User: What is the target, and where does the binder sit on it? These are the sequences.

Target: MNRQSRNDPSSQKRRVSAHLADDLKTRYSTRAVPIRKGDSVRVLRGEFAGLEGKVDTIDRTHSRVFVEGMTREKTAGGKSSRLSVHASKVILTNLNLSDKWRSSLLEDKAKTARDRDTEEAA

Starting nanobody: EVQLVESGGGLVQPGGSLRLSCTTSTSLSDIYFMGWYRQAPGKQRELVASIFNEGGTNYADSMKGRFTISRDNARNTVFLEMNNLTTEDTAVYYCNAFFLYPGGRTKDYWGQGTQVTVSS

Modelled complex:
């Protein structure tokens, strides 16, 4: 199976994950999931700390995300430039569930946790 | 459990000013950041301003220059001074206390919201 060597371009695709907000951690019984376009995040650090917005673009090479509303006005030019933030500096506050495969995976995690809790109580 | 008590909302004419207060039941130094958010009818909640426990502040672009967030650690209180208000500032304003723990665990606490209405 040498076509799966360390230089295989598919091995360089990174899943960019972020931690879930507390209510989502409880709902899906997991701490982090890969970020998808359309997910809502809150920025935890930096000049945009506290900002909430939807993920527009994901930079998988640098593990960064572009979030709606994260722009900087350039003083000299008056233009806004888009800014990115590293995925470790955001939490997921709402998940885009339009992809049925993602929804199914998350519900499976939630079911497994409920089954474990029932077994422990017994 | 952290309790947040908001005050200072109300009715004001365009061009007017209001000062919102949010008093917490815990030391502000234990809170990663405090924030003011607002939600107008039919719109998503948006950040207005935030302040870190070390004093750094952030503002949404549309509030820059008109709104000021500040804190009084001795009284466990965060303030939002709002100047030059317009009808577009009409919303329910929420105080938020955000905790970030080692290991990446987070907790949010929200106030009940206080109505700000800007109308002539």
């Amino acid at each position: 199976m040498n076509r799966q060597s360390r230089n295989d371009p598919s091995s360089q695709k990174r899943r960019v994950s972020a931690h879930l907000a507390d209510d989502l951690k409880t709902r899906y019984s997991t701490r982090a999931v890969p970020i998808r376009k359309g997910d809502s995040v809150r920025v935890l650090r930096g000049e945009f700390a506290g900002l909430e917005g939807k993920v527009d673009t994901i930079d998988r090479t640098h593990s960064r995300v572009f979030v709606e509303g994260m722009t900087r006005e350039k003083t000299a030019g008056g233009k806004s430039s888009r800014l990115s933030v590293h995925a470790s500096k955001v939490i997921l506050t709402n998940l885009n569930l339009s992809d049925k495969w993602r929804s199914s995976l998350l519900e499976d995690k939630a079911k497994t946790a409920r089954d474990r809790d029932t077994e422990e109580a017994a | 459990e952290v309790q947040l008590v908001e005050s200072g909302g109300g009715l004001v004419q365009p061009g007017g000013s209001l000062r919102l207060s949010c008093t917490t039941s815990t030391s502000l130094s234990d809170i990663y950041f405090m924030g003011w958010y607002r939600q107008a009818p039919g719109k998503q909640r948006e950040l207005v301003a935030s302040i870190f426990n070390e004093g750094g502040t952030n503002y949404a672009d549309s509030m820059k220059g008109r709104f000021t967030i500040s804190r009084d650690n001795a009284r466990n209180t965060v303030f939002l001074e709002m100047n030059n208000l317009t009808t577009e500032d009409t919303a329910v304003y929420y105080c938020n206390a955000f905790f970030l723990y080692p290991g990446g665990r987070t907790k949010d606490y929200w106030g009940q919201g206080t109505q700000v209405t800007v109308s002539s």

Expert: The target is large ribosomal subunit protein uL24 from a Candidatus Bathyarchaeota archaeon. The site spans strands and a loop, with hydrophobic L44 and I91, charged R42 and E52, and accessible backbone at A49 and G50. All structures and binding effects here are computed, not measured. Nanobody numbering is sequential along the chain.

User: Binder G56, in CDR2, has no steady target contact. Does G56R gain or lose affinity?

Expert: It loses predicted affinity, and no reliable pose emerges. Contacts don't explain this, though the loop may need glycine's flexibility.

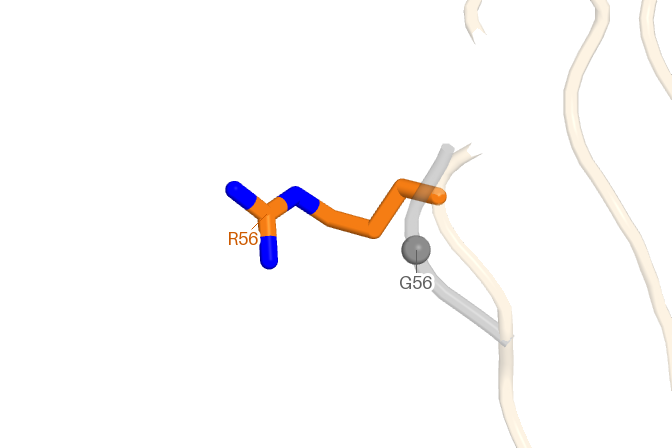
G56R, with the old residue gray and the new orange; target residues, blue in close-ups, are too distant to appear. Here and below, any dashes link polar atoms that lie close in one sampled model; a bond that most other predictions lack is treated as absent in the text.

User: Binder F98, in CDR3, rests against target L44 and I91. Does F98E make the binder less sticky?

Expert: Yes, far less sticky in the prediction, with no dependable pose. Burying a charge against hydrophobic side chains is probably costly.

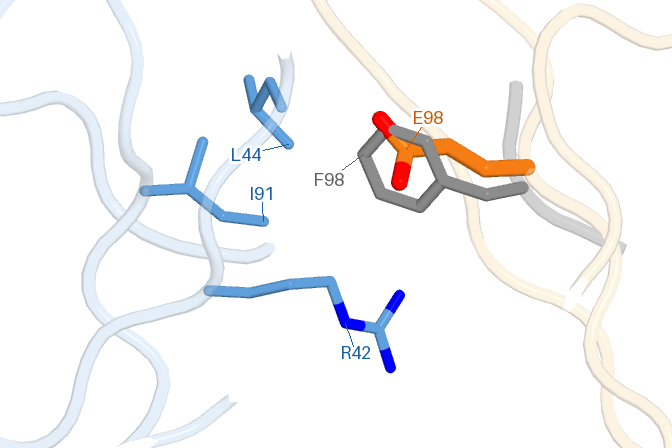
F98E overlaid on the earlier pose, with target R42, L44 and I91.

User: Binder F33, in CDR1, lies against target G50, while binder N96 grazes target R42. Is F33N with N96Y an improvement?

Expert: No, a large predicted regression, with placement uncertain. Lost aromatic packing or crowding by tyrosine could be responsible.

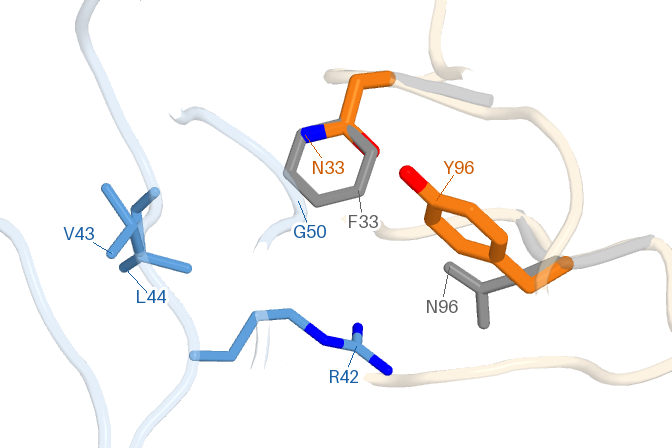
F33N and N96Y overlaid near target R42, L44 and G50.

User: What is the verdict on N96K alone, at that CDR3 position beside target R42: help, hindrance or neither?

Expert: A major hindrance to modelled binding. No clear pose results, but lysine may repel the target arginine.

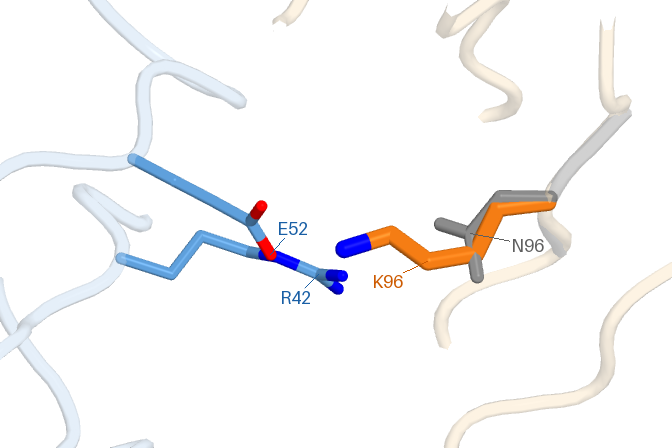
N96K overlaid near target R42 and E52.

User: How would F33D with F98V change engagement, replacing the rings against target G50, L44 and I91?

Expert: It weakens predicted engagement and leaves the pose unresolved. Both side chains shrink, probably sacrificing packing, but their effects can't be separated.

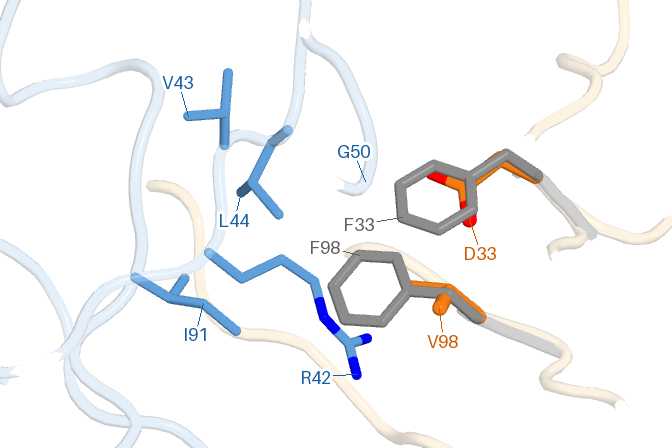
F33D and F98V overlaid near target L44, G50 and I91.

User: At those same contacts, does F33L with F98Y gain or lose affinity?

Expert: It loses a great deal of computed affinity, without a convincing pose. Both substitutions are conservative, so at least one position seems sensitive to exact shape or polarity.

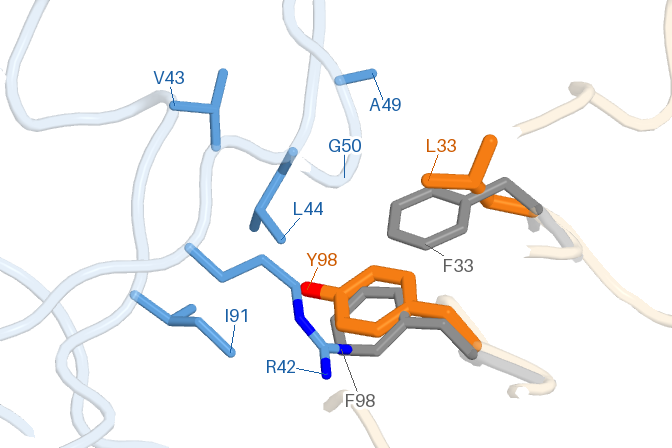
F33L and F98Y overlaid near target L44, G50 and I91.

User: Binder F33 meets target G50, and binder R105 brushes target K25. Is the F33Q, R105K mutant less sticky?

Expert: Yes, it is predicted to be much less sticky, and its placement is unclear. R105K keeps its charge, so the lost ring is a plausible but unproven cause.

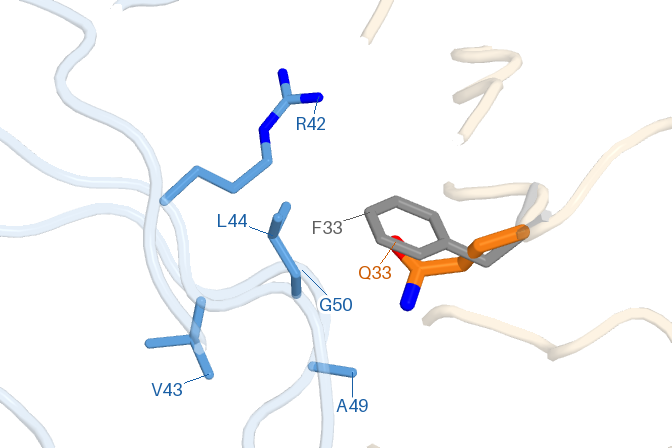
F33Q overlaid near target L44, A49 and G50.

User: Binder D108, in CDR3, forms a salt bridge with target R42. Does D108R improve binding?

Expert: No, predicted binding regresses sharply, with no trustworthy pose. Reversing the charge probably turns attraction into repulsion.

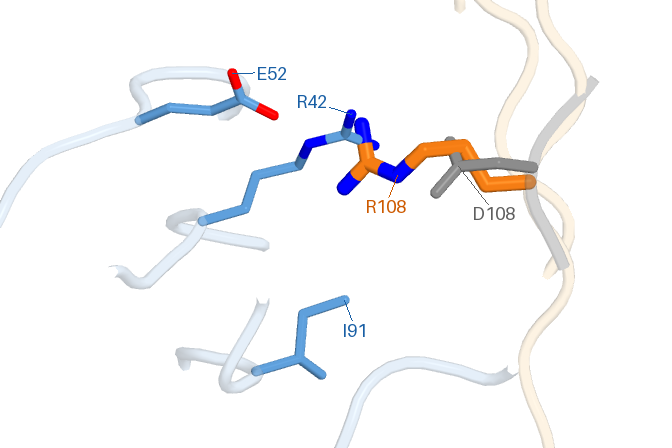
D108R overlaid near target R42, E52 and I91.

User: Binder G104, in CDR3, hydrogen-bonds through its backbone to target K25. Does G104I help or hinder?

Expert: It helps predicted binding. Isoleucine keeps that bond and adds packing against target H19, probably covering surface that glycine cannot reach. This mutant becomes the best design so far, and G104I carries forward.

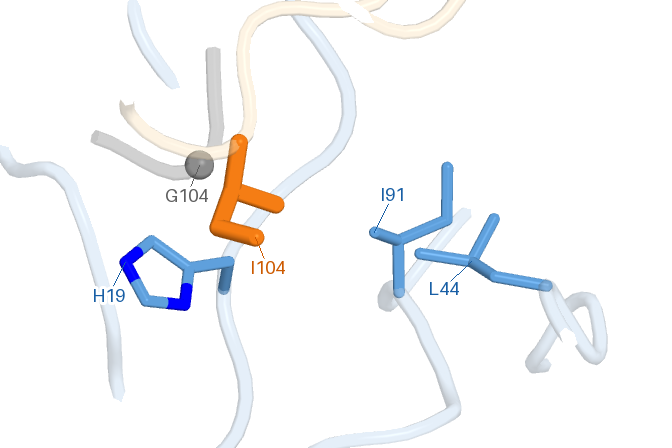
G104I with target H19, L44 and I91.

User: In CDR2, F52 touches target A49 and N58 touches target E47. How would adding F52Y and N58R change engagement?

Expert: Modelled engagement weakens. Both contacts persist, and the tyrosine adds a hydrogen bond to the backbone of target G46, so the contacts don't explain the loss.

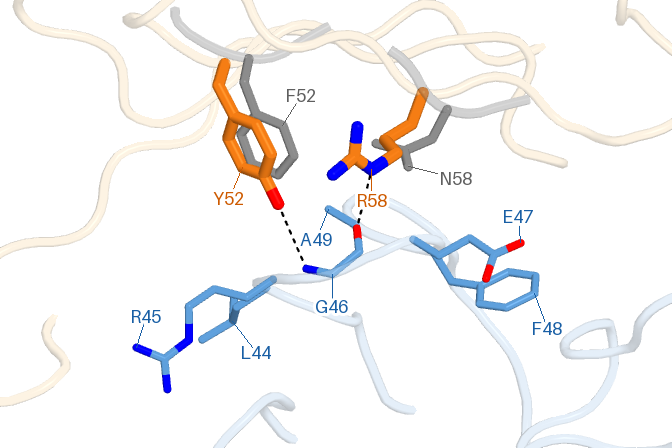
F52Y and N58R with target G46, E47 and A49.

User: Binder E54, also in CDR2, makes no lasting target contact. Does E54D gain or lose affinity?

Expert: Predicted affinity falls steeply. Aspartate makes no lasting contact either, leaving the cause unclear.

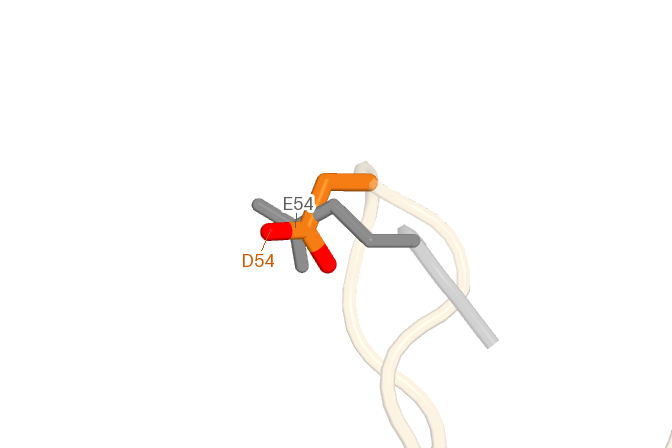
E54D, with no target residue near enough to draw.

User: Does pairing E54D with G56R, both at positions without steady contacts, make the binder less sticky?

Expert: Yes, it is expected to be far less sticky than the best design so far, and no firm pose emerges. Each substitution also hurts alone, perhaps by altering the loop's shape.

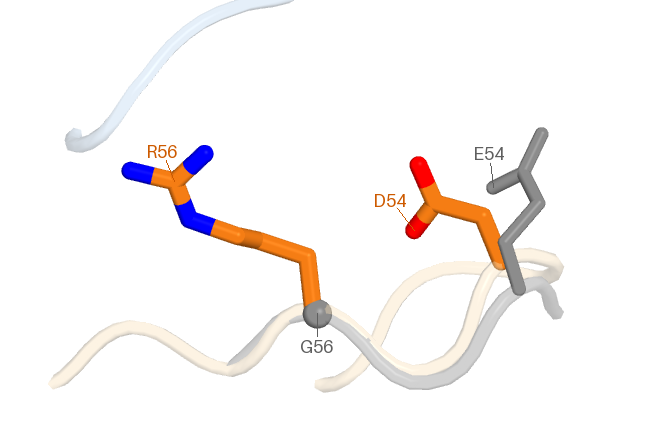
E54D and G56R overlaid on the earlier pose, with no target residue nearby.

User: Binder F52 leans on target A49. Is F52I an improvement?

Expert: No, a predicted regression. Isoleucine only skims target G46 and A49, and its branched shape may fit this loop poorly.

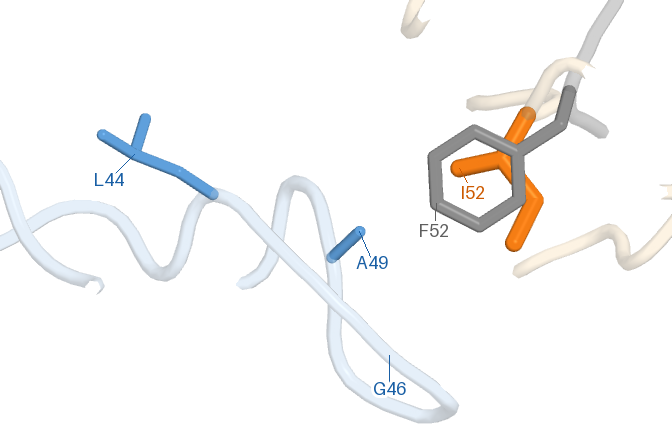
F52I with target L44, G46 and A49.

User: Binder Y32, in CDR1, hydrogen-bonds to the backbone of target L44. Is Y32D a help or a hindrance?

Expert: A severe hindrance in the prediction, leaving the pose uncertain. Aspartate is probably too short for that bond and lacks tyrosine's hydroxyl donor.

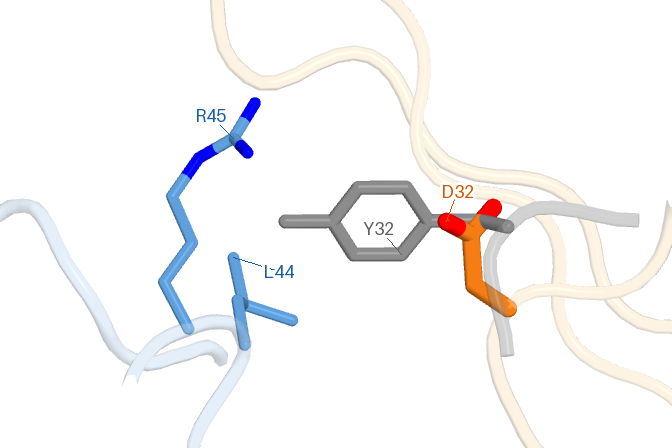
Y32D with target L44 and R45.

User: Binder N58 sits against target E47. How would N58Y change engagement?

Expert: It greatly weakens computed engagement. Tyrosine holds no steady target contact, suggesting that a bulky ring cannot settle where asparagine does.

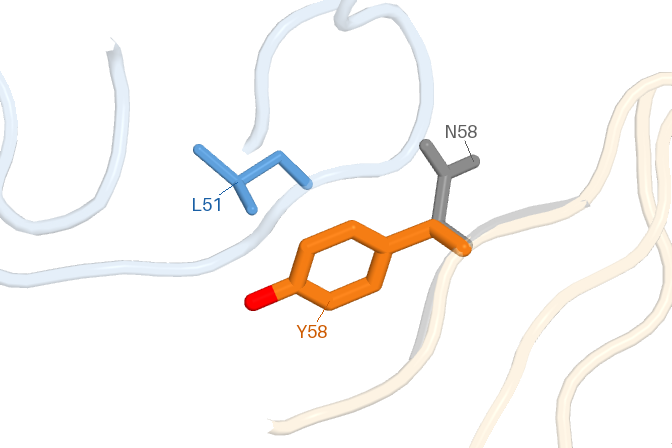
N58Y with target L51, the earlier binder overlaid on the new pose.

User: With G104I present, binder F98 contacts target R42, L44 and I91. Does F98E gain or lose affinity here?

Expert: It again loses heavily in predicted affinity, with no reliable pose. Even with target R42 nearby, this patch apparently prefers a hydrophobic ring to a carboxylate.

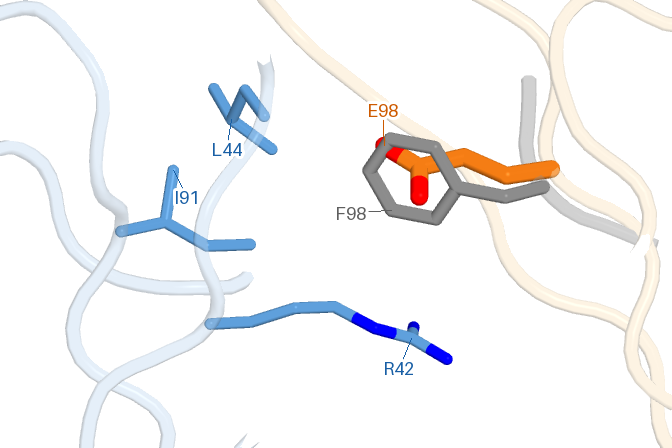
F98E overlaid near target R42, L44 and I91.

User: Binder F52 touches target A49, while binder E54 has no regular partner. Does F52A with E54D make the binder less sticky?

Expert: No, it is predicted to be stickier, and both substitutions carry forward. Neither new residue contacts the target steadily, but the interface shifts. Binder F33 gains packing against target L44, and binder S50 bonds to the backbone of target G50. Binder Y37 trades its bond to that backbone for one to target E52, which loses its salt bridge to binder R45.

Removing the ring may let the binder reseat. Since E54D alone hurts, the gain seems to need F52A, though alanine is untested on its own.

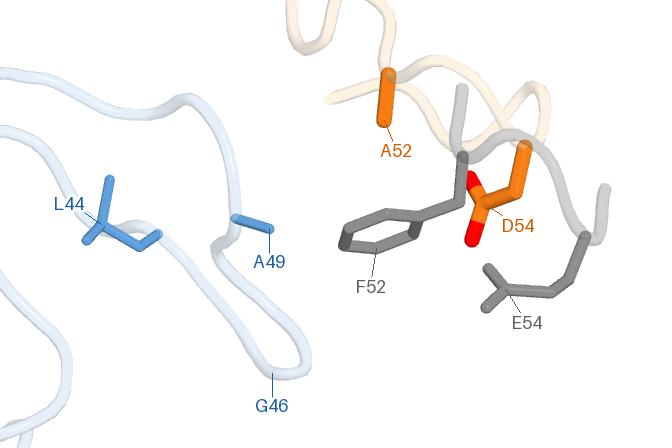
F52A and E54D with target L44, G46 and A49.

User: Binder Y32 bonds to the backbone of target L44, and binder S50 both touches and bonds to target G50. Is Y32T with S50Q an improvement?

Expert: No, a large computed regression without a settled pose. Threonine may fall short of the backbone, glutamine may crowd a close contact, or both.

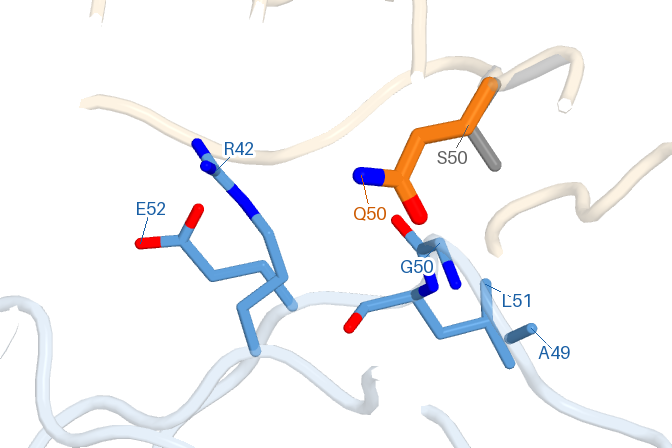
S50Q overlaid near target A49, G50 and L51.

User: Which design is best overall, and what does this target want from a binder?

Expert: The best carries F52A, E54D and G104I. Its predicted binding is far better than the starting nanobody's, with moderate confidence in the modelled interface.

Final sequence: EVQLVESGGGLVQPGGSLRLSCTTSTSLSDIYFMGWYRQAPGKQRELVASIANDGGTNYADSMKGRFTISRDNARNTVFLEMNNLTTEDTAVYYCNAFFLYPGIRTKDYWGQGTQVTVSS

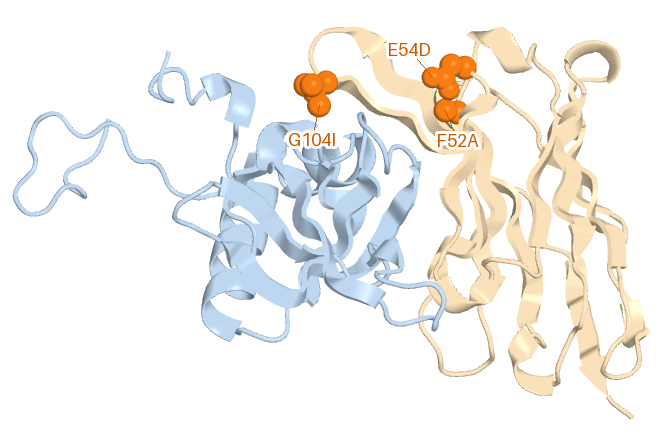
The final complex, with the target pale blue, the binder pale orange, and the F52A, E54D and G104I side chains as orange spheres.

The predictions favor phenylalanine at binder 98, against target R42, L44 and I91. They also appear to favor it at binder 33, across target R42 to L44, A49 and G50, although that position changes only in paired substitutions. Hydrophobic isoleucine at binder 104 extends the packing to target H19 while keeping the backbone bond to target K25.

Around this core, they favor an acidic binder D108 opposite target R42, and hydrogen bonds to the target backbone from a long Y32 and compact, polar S50 and N58. Binder framework residues also take part, with Y37 bonding to target R42 and E52, and L47 resting on target L51 and E52. At binder 52, small alanine is favored when paired with D54.

The changes to avoid in the binder, as modelled, are positive charge at 96 or 108, acidic residues at 32 or 98, bulky side chains at 58, G56R, F52I, and E54D on its own.